Student: How does an antibody grip a site that mixes greasy side chains with charged ones?

Tutor: It has to cover the nonpolar surface without stranding charges away from water. Our target, a YraN family protein from an unclassified Acidimicrobium, poses that problem across helices, strands and loops. All structures and binding changes here come from computer prediction, not laboratory measurement.

Student: The target sequence is: MVARNFRSKRGELDVVLIHGTVLVVCEVKARANNAFGFAAEAVTPAKQVKVRRATFDFVEHLRAHDAALHARIRSTRFDVATITGVQLEVLSNAF

The starting antibody Fv is: VH: EVQLVESGGGLVQPGGSLRLSCAASGFDFEEDSMSWVRQAPGKGPEWVANIMPSGSNKHYVDSVKGRFTISRDNAKNSLYLQMNSLRAEDTAVYYCARIEQIIGMLDYWGQGTLVTVSS VL: DIQMTQSPSSLSASVGDRVTVTCRASEFIDNDVNWYQQKPGKAPKVLIYATSYLWSGVPSRFSGSGSGTDFTLTISSLQPEDFATYYCQQYLGPPYTFGQGTKLEIK

This is the structural model for those sequences.
Amino acid sequence: MVARNFRSKRGELDVVLIHGTVLVVCEVKARANNAFGFAAEAVTPAKQVKVRRATFDFVEHLRAHDAALHARIRSTRFDVATITGVQLEVLSNAF
Amino acid sequence: EVQLVESGGGLVQPGGSLRLSCAASGFDFEEDSMSWVRQAPGKGPEWVANIMPSGSNKHYVDSVKGRFTISRDNAKNSLYLQMNSLRAEDTAVYYCARIEQIIGMLDYWGQGTLVTVSS
Amino acid sequence: DIQMTQSPSSLSASVGDRVTVTCRASEFIDNDVNWYQQKPGKAPKVLIYATSYLWSGVPSRFSGSGSGTDFTLTISSLQPEDFATYYCQQYLGPPYTFGQGTKLEIK
Repeated sequence: MVARNFRSKRGELDVVLIHGTVLVVCEVKARANNAFGFAAEAVTPAKQVKVRRATFDFVEHLRAHDAALHARIRSTRFDVATITGVQLEVLSNAF
Repeated sequence: EVQLVESGGGLVQPGGSLRLSCAASGFDFEEDSMSWVRQAPGKGPEWVANIMPSGSNKHYVDSVKGRFTISRDNAKNSLYLQMNSLRAEDTAVYYCARIEQIIGMLDYWGQGTLVTVSS
Repeated sequence: DIQMTQSPSSLSASVGDRVTVTCRASEFIDNDVNWYQQKPGKAPKVLIYATSYLWSGVPSRFSGSGSGTDFTLTISSLQPEDFATYYCQQYLGPPYTFGQGTKLEIK
């Protein structure tokens, strides 16, 4: 794990990981009920914009403060993790 | 060296079908989002579709929804565009491009393949 | 859909001139603009991303600025290889629309 709860003026990132050369930005959703039909647990377009902008700011932060880690990143992936009670569902490449 | 090579363009009648292919090399294709972009003669580029690394989560410009399907085969490092119900306004050079996922930047483009739709 | 309107549609300039191309978005897009250069018979190439960041290998005579809805690409001292068509592109979200282009010609 590279970061948790990163904040910039333009948005927030819940969890940031690096897997090999891939920066993985994961939105984490916790839900209180077992609502049916959440296979398409989509991040809204407005939230996607904020996440992408905050990710840009995070990568620029790395360029300024950890050039070696920044140079390692060759691509970015946006995932969604949904926690419903004791269940965890991860949608890779959600957006 | 990144290379994207399109193929499958040609002359087709309105209502016809074509399948475009794009062979990718020089990068980890399976980890990158890919896009098709077209450019009609004398016009600016028009983004057509993109597809996430896993092959899930696809987006299309409204004018092609229901007629075009973007797909990929990561084992073959290949991107595809199935074009059905072709119209004259689909006439363009079609480019395969890599799309950067944070800022929608099309950082590598192929040479393009010409699709002509006319009677 | 967000429309990107470029101005001027074409212009003529001499080597050594300072050139400015503008791009206007039909709605607020903050700084979500990339710029591309295209030469005849070739695919576009990215020049500038996120309004003002130079892509790798792009000469420092290229710069970008703007925010909100109004954006500019500037070439500080025009070189022979800069005669091309320039496009802006918004990336707020799909469809990722391009401007109609500004053609830069030798005077």

Tutor: H: and L: mark its heavy and light chains, each numbered sequentially, and unprefixed residues are the target's. Each round is compared with the baseline, the best design so far, and only improvements are kept.

Student: Round one puts histidine in place of H:Pro53, aspartate in place of H:Ile102 and tryptophan in place of L:Tyr49.

Tutor: That is predicted to destabilize the complex greatly, leaving no reliable binding geometry. H:Pro53 touches Asn93 and L:Tyr49 touches Phe56, while H:Ile102, in CDR-H3, lies against Thr55, Phe56 and Thr76. Burying a charge there is probably costly, though simultaneous mutations obscure the cause.

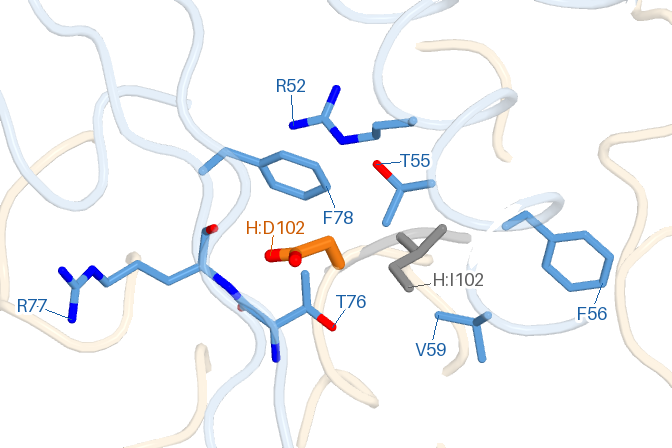
Aspartate in place of H:Ile102, overlaid on the earlier pose near Thr55, Phe56 and Thr76, with the old side chain gray, the new orange and the target blue. In every panel, a dashed line is a polar contact in that particular model; a bond that most other predictions lack is treated as absent in the text.

Student: What about glutamine in place of both H:Met52 and L:Ala50, and histidine in place of L:Leu92?

Tutor: They are predicted to destabilize it severely. The originals meet Phe95, Phe56 and Val49, respectively. No dependable pose emerges, plausibly because polar groups suit those nonpolar partners poorly.

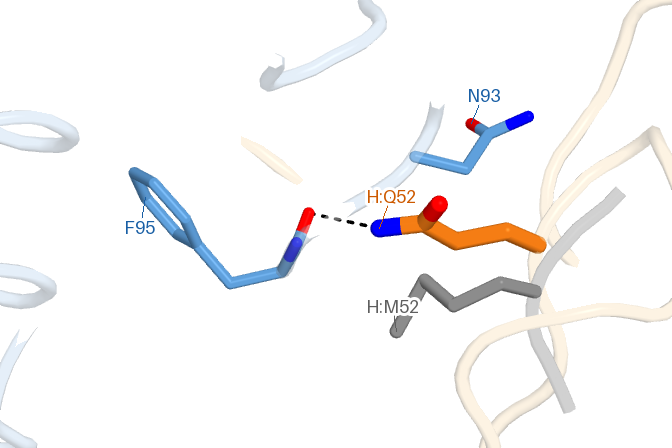
Glutamine in place of H:Met52, with Asn93 and Phe95.

Student: And alanine in place of H:Pro53, phenylalanine in place of H:Ile103 and leucine in place of H:Gly104?

Tutor: These are predicted to stabilize the complex greatly and become the baseline. H:Phe103 keeps the Phe56 contact, now ring against ring, and H:Leu104 rests on Arg52, where glycine had no lasting contact. H:Gln101 also gains Phe78, although H:Ala53 only grazes Asn93 and L:Tyr53 loses Glu60. Fuller packing by CDR-H3 may explain the gain.

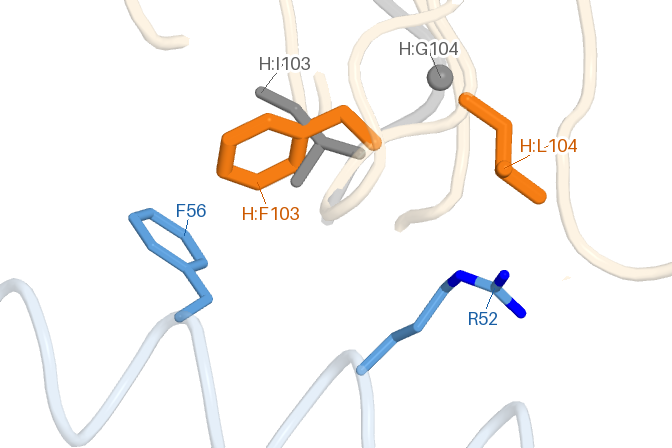
Phenylalanine in place of H:Ile103 and leucine in place of H:Gly104, with Arg52 and Phe56.

Student: Next come isoleucine in place of H:Asn57, leucine in place of H:Ile102 and arginine in place of L:Tyr53.

Tutor: The trio is predicted to stabilize the complex further and is carried forward. H:Leu102 trades Phe56 for Arg52 while keeping Thr55 and Thr76. In CDR-L2, L:Arg53 still touches Phe56 and adds a salt bridge to Glu60, perhaps outweighing repulsion from nearby Arg63. H:Ile57 loses asparagine's faint contacts, but H:Ala53 settles against Asn93 and L:Asp30 pairs with Arg10.

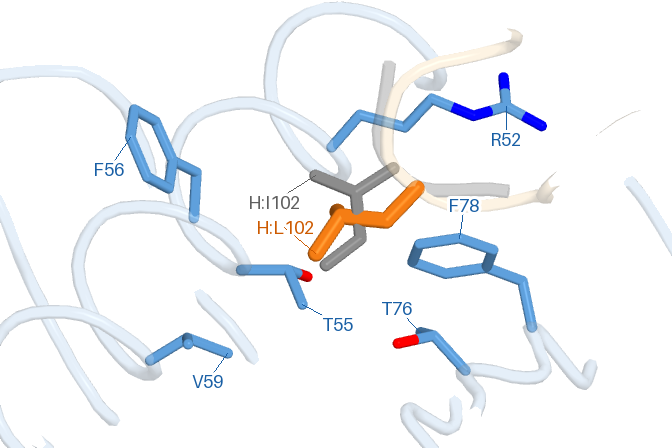
Leucine in place of H:Ile102, with Arg52, Thr55, Phe56 and Thr76.

Student: How about lysine in place of H:Ser54, histidine in place of H:Leu102 and tryptophan in place of H:Leu104?

Tutor: This round is predicted to destabilize the complex sharply, and the binder's placement becomes uncertain. H:Ser54 has no regular partner, but both leucines lie against Arg52, where rigid rings may fit badly.

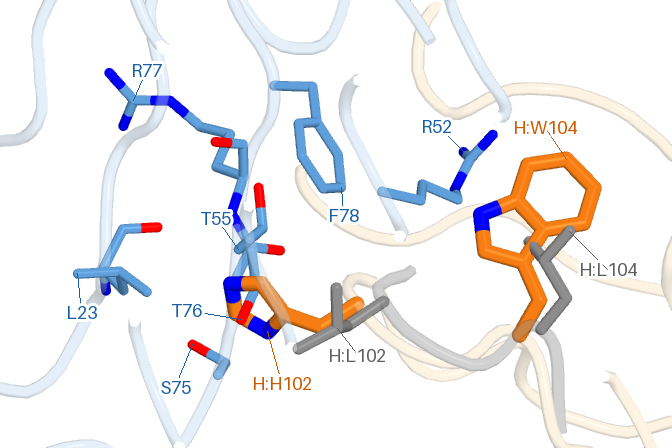
Histidine in place of H:Leu102 and tryptophan in place of H:Leu104, overlaid on the earlier pose near Arg52, Thr55 and Thr76.

Student: Then phenylalanine in place of H:Leu102, glutamate in place of H:Phe103 and leucine in place of L:Ile29?

Tutor: They are predicted to destabilize it heavily, with no trustworthy pose. L:Ile29 merely brushes the target's Arg53, so I suspect the heavy chain: H:102 grows bulkier, and a charge replaces the ring against Phe56.

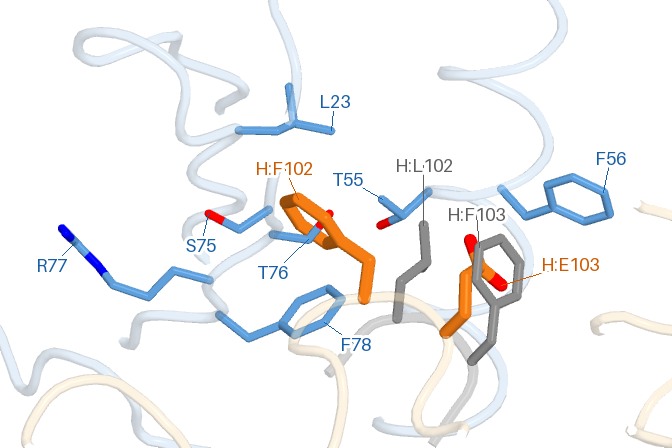
Phenylalanine in place of H:Leu102 and glutamate in place of H:Phe103, overlaid on the earlier pose near Thr55, Phe56 and Thr76.

Student: What does tyrosine do in place of each of H:Ser54, H:Leu102 and L:Asp30?

Tutor: It is predicted to destabilize the complex greatly, leaving the arrangement unresolved. Besides putting a ring at H:102, it removes the charge with which L:Asp30, in CDR-L1, pairs with the target's Arg10 and Arg53. Either could matter.

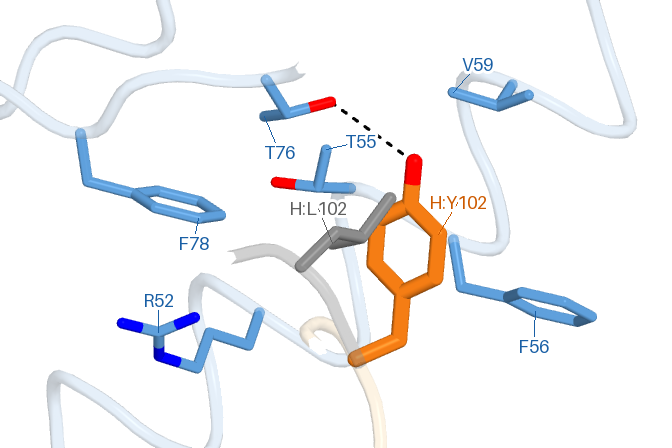
Tyrosine in place of H:Leu102, with Arg52, Thr55 and Thr76.

Student: Take alanine in place of H:Ser54, and asparagine in place of both H:Ser56 and L:Asp30.

Tutor: That set is predicted to destabilize it drastically, with no convincing pose. Neither serine holds the target steadily, which points to L:Asp30: asparagine has a similar shape but cannot form salt bridges. Effects on the serines' loop, CDR-H2, remain possible.

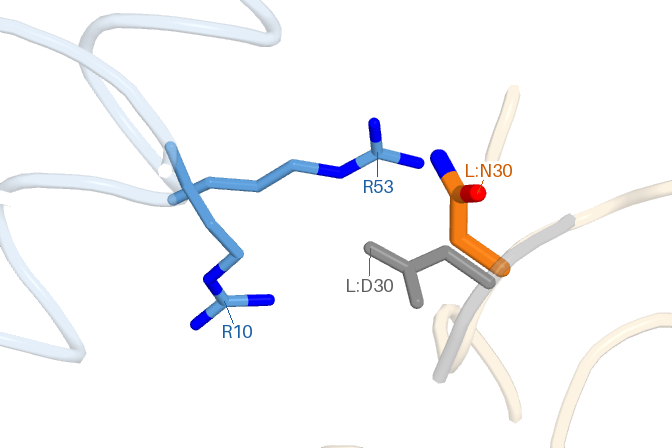
Asparagine in place of L:Asp30, overlaid on the earlier pose near the target's Arg10 and Arg53.

Student: And methionine in place of H:Phe103, with serine in place of both L:Asp32 and L:Arg53?

Tutor: These are predicted to destabilize the complex severely, and no clear pose survives. Serine cannot reproduce L:Asp32's salt bridge to the target's Arg53, or L:Arg53's to Glu60. Phe56 also loses its aromatic partner, so the losses may compound.

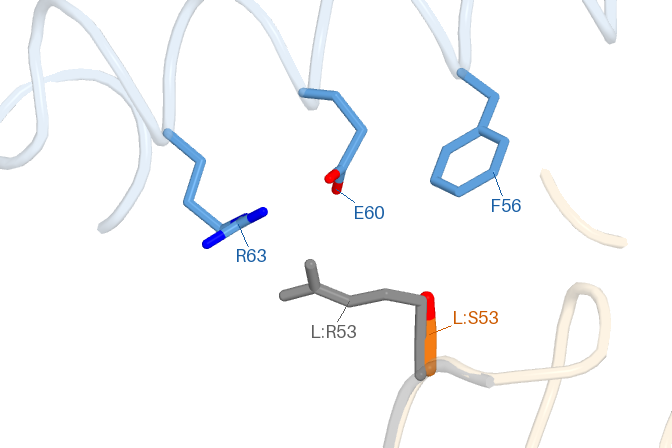
Serine in place of L:Arg53, overlaid on the earlier pose near Phe56, Glu60 and Arg63.

Student: Now tyrosine in place of both H:Gln101 and H:Leu104, and tryptophan in place of H:Leu102.

Tutor: The combination is predicted to destabilize it greatly, leaving placement doubtful. In the baseline, H:Gln101 touches Phe78 and makes hydrogen bonds involving backbone atoms with Arg52 and Phe95. Large rings here and at the leucines probably crowd a closely fitted loop.

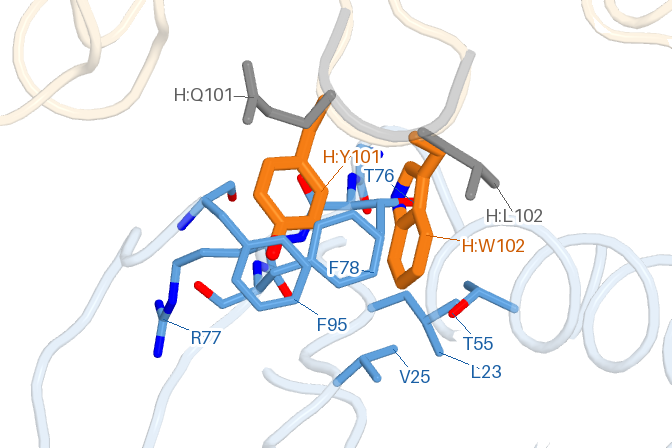
Tryptophan in place of H:Leu102 and tyrosine in place of H:Gln101, overlaid on the earlier pose near Thr76, Phe78 and Phe95.

Student: What of serine in place of H:Glu30, threonine in place of H:Ser56 and leucine in place of L:Tyr96?

Tutor: They are predicted to stabilize the complex and form the new baseline. None contacts the target consistently, before or after. H:Ile57 gains Ala94 while H:Gln101 loses its bond to Phe95's backbone, but these shifts don't clearly explain the improvement.

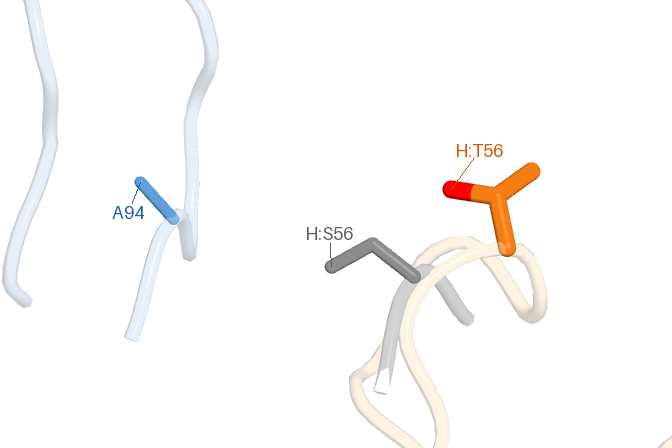
Threonine in place of H:Ser56, with Ala94.

Student: Consider threonine in place of H:Ile57, tyrosine in place of H:Leu102 and tryptophan in place of H:Phe103.

Tutor: That is predicted to destabilize the complex sharply, without a credible pose. Threonine offers Ala94 less nonpolar surface, and the larger rings may overfill the space beside Thr55 and Phe56.

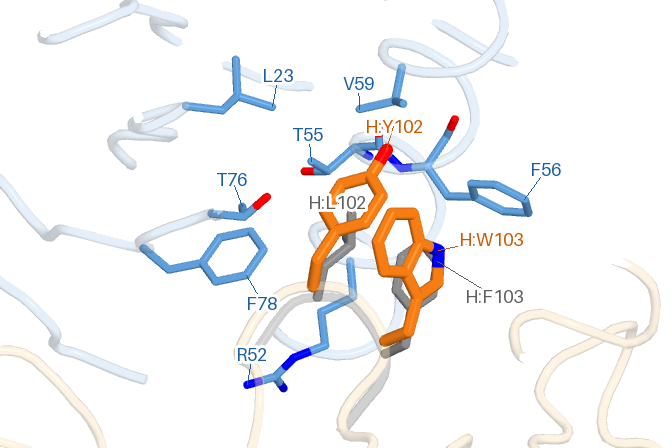
Tyrosine in place of H:Leu102 and tryptophan in place of H:Phe103, overlaid on the earlier pose near Thr55, Phe56 and Thr76.

Student: How about asparagine in place of H:Gly55, leucine in place of H:Met105 and glutamate in place of L:Trp55?

Tutor: Predicted stability is essentially unchanged, so the baseline stays. H:Asn55 adds hydrogen bonds to the backbone of Ser92 and Asn93, while the other positions remain without regular partners. Such bonds may only replace those made with water.

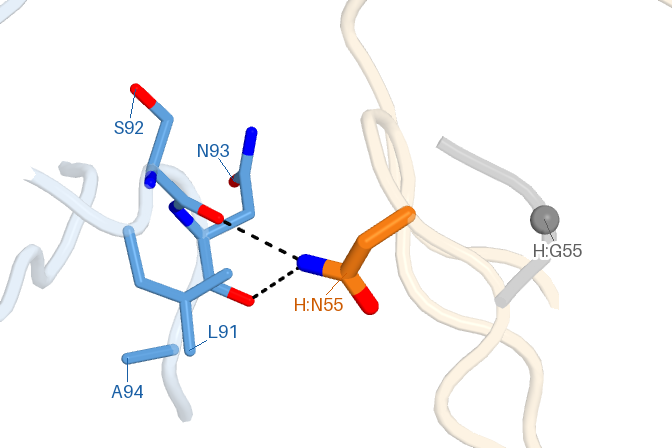
Asparagine in place of H:Gly55 near Ser92 and Asn93, with the old binder overlaid on the new pose.

Student: And phenylalanine in place of H:Leu102, arginine in place of H:Leu104 and glutamate in place of L:Arg53?

Tutor: These are predicted to destabilize the complex heavily, leaving no settled pose. Judging from the baseline, arginine would face Arg52 and glutamate would face Glu60. Like charges could repel, on top of any crowding at H:102.

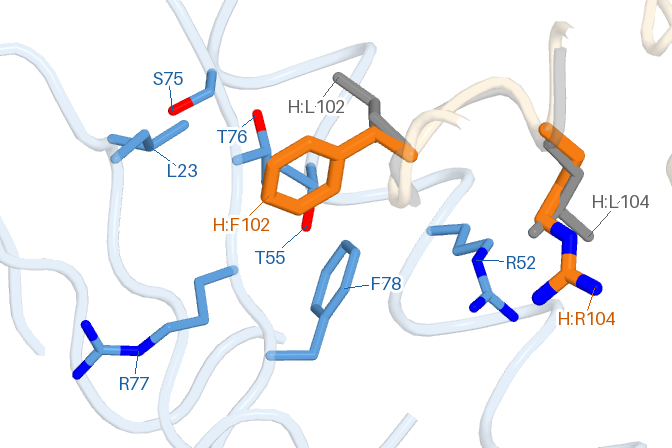
Phenylalanine in place of H:Leu102 and arginine in place of H:Leu104, overlaid on the earlier pose near Arg52, Thr55 and Thr76.

Student: Then leucine in place of H:Met52, glutamate in place of L:Asp32 and lysine in place of L:Arg53?

Tutor: The complex is predicted to be about as stable as before, so these are not kept. H:Leu52 still meets Phe95, L:Glu32 pairs with the target's Arg53, and L:Lys53 pairs with Glu60 while touching Phe56. L:Asp30 loses its packing against Arg53, but preserving each position's chemistry seems sufficient.

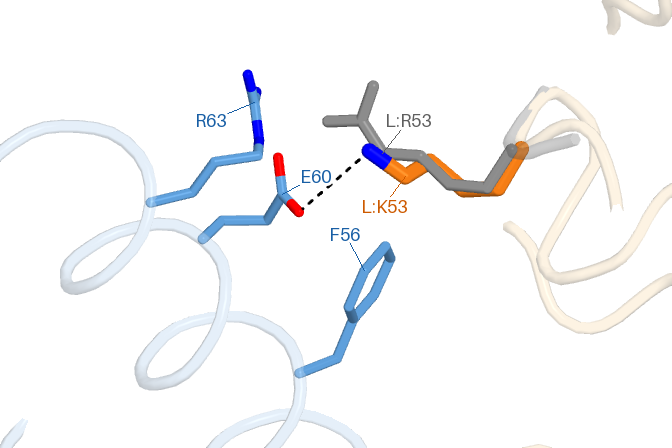
Lysine in place of L:Arg53, with Phe56, Glu60 and Arg63.

Student: What about methionine in place of L:Asp30, serine in place of L:Asn31 and tyrosine in place of L:Asp32?

Tutor: They are predicted to destabilize the complex greatly, and the binder shifts position. L:Met30 lies against Arg10, Arg53 and Phe56, L:Ser31 skims Phe56, and L:Tyr32 touches Arg52 and hydrogen-bonds to its backbone. That apparently cannot replace the aspartates' salt bridges and L:Asn31's hydrogen bond to Arg10.

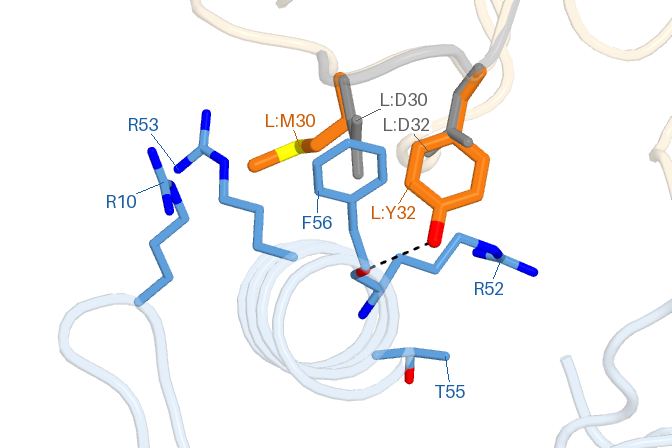
Methionine in place of L:Asp30 and tyrosine in place of L:Asp32 near the target's Arg10, Arg52 and Arg53, with the old binder overlaid on the new pose.

Student: And glycine in place of L:Asp30, histidine in place of L:Asp32 and leucine in place of L:Arg53?

Tutor: This set is predicted to destabilize it severely, with no reliable pose. The target's Arg10, Arg53 and Glu60 all lose their oppositely charged partners, the likely cause.

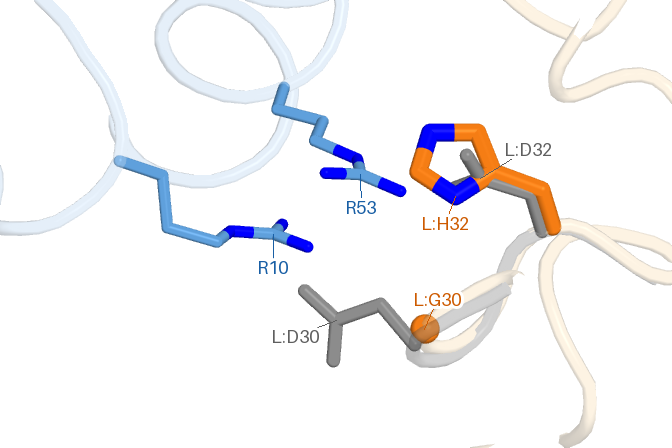
Histidine in place of L:Asp32 and glycine in place of L:Asp30, overlaid on the earlier pose near the target's Arg10 and Arg53.

Student: Which design comes out best?

Tutor: The one combining rounds three, four and eleven, with a confidently modelled interface and much greater predicted stability than the start: VH: EVQLVESGGGLVQPGGSLRLSCAASGFDFSEDSMSWVRQAPGKGPEWVANIMASGTIKHYVDSVKGRFTISRDNAKNSLYLQMNSLRAEDTAVYYCARIEQLFLMLDYWGQGTLVTVSS VL: DIQMTQSPSSLSASVGDRVTVTCRASEFIDNDVNWYQQKPGKAPKVLIYATSRLWSGVPSRFSGSGSGTDFTLTISSLQPEDFATYYCQQYLGPPLTFGQGTKLEIK

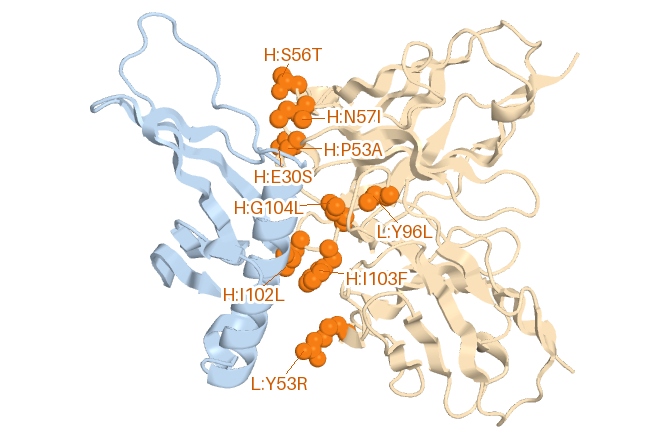
The final complex, with the target pale blue, the binder pale orange and side chains that differ from the start as orange spheres.

Student: So what does this target want?

Tutor: The predictions favor a fitted nonpolar CDR-H3: leucine at H:102 against Arg52, Thr55 and Thr76, phenylalanine at H:103 against Phe56, and leucine at H:104 against Arg52, with H:Gln101 hydrogen-bonding to Arg52 and touching Phe78. They also favor nonpolar side chains at H:52, H:57, L:50 and L:92, facing Phe95, Ala94, Phe56 and Val49.

Around those, they favor matched charges: acids at L:30 and L:32 for the target's Arg10 and Arg53, and arginine or lysine at L:53 for Glu60. They argue against rings or a charge at H:102, polar groups at the nonpolar contacts, and neutralizing the CDR-L1 acids. Since mutations always come in groups, each single-position preference remains an inference.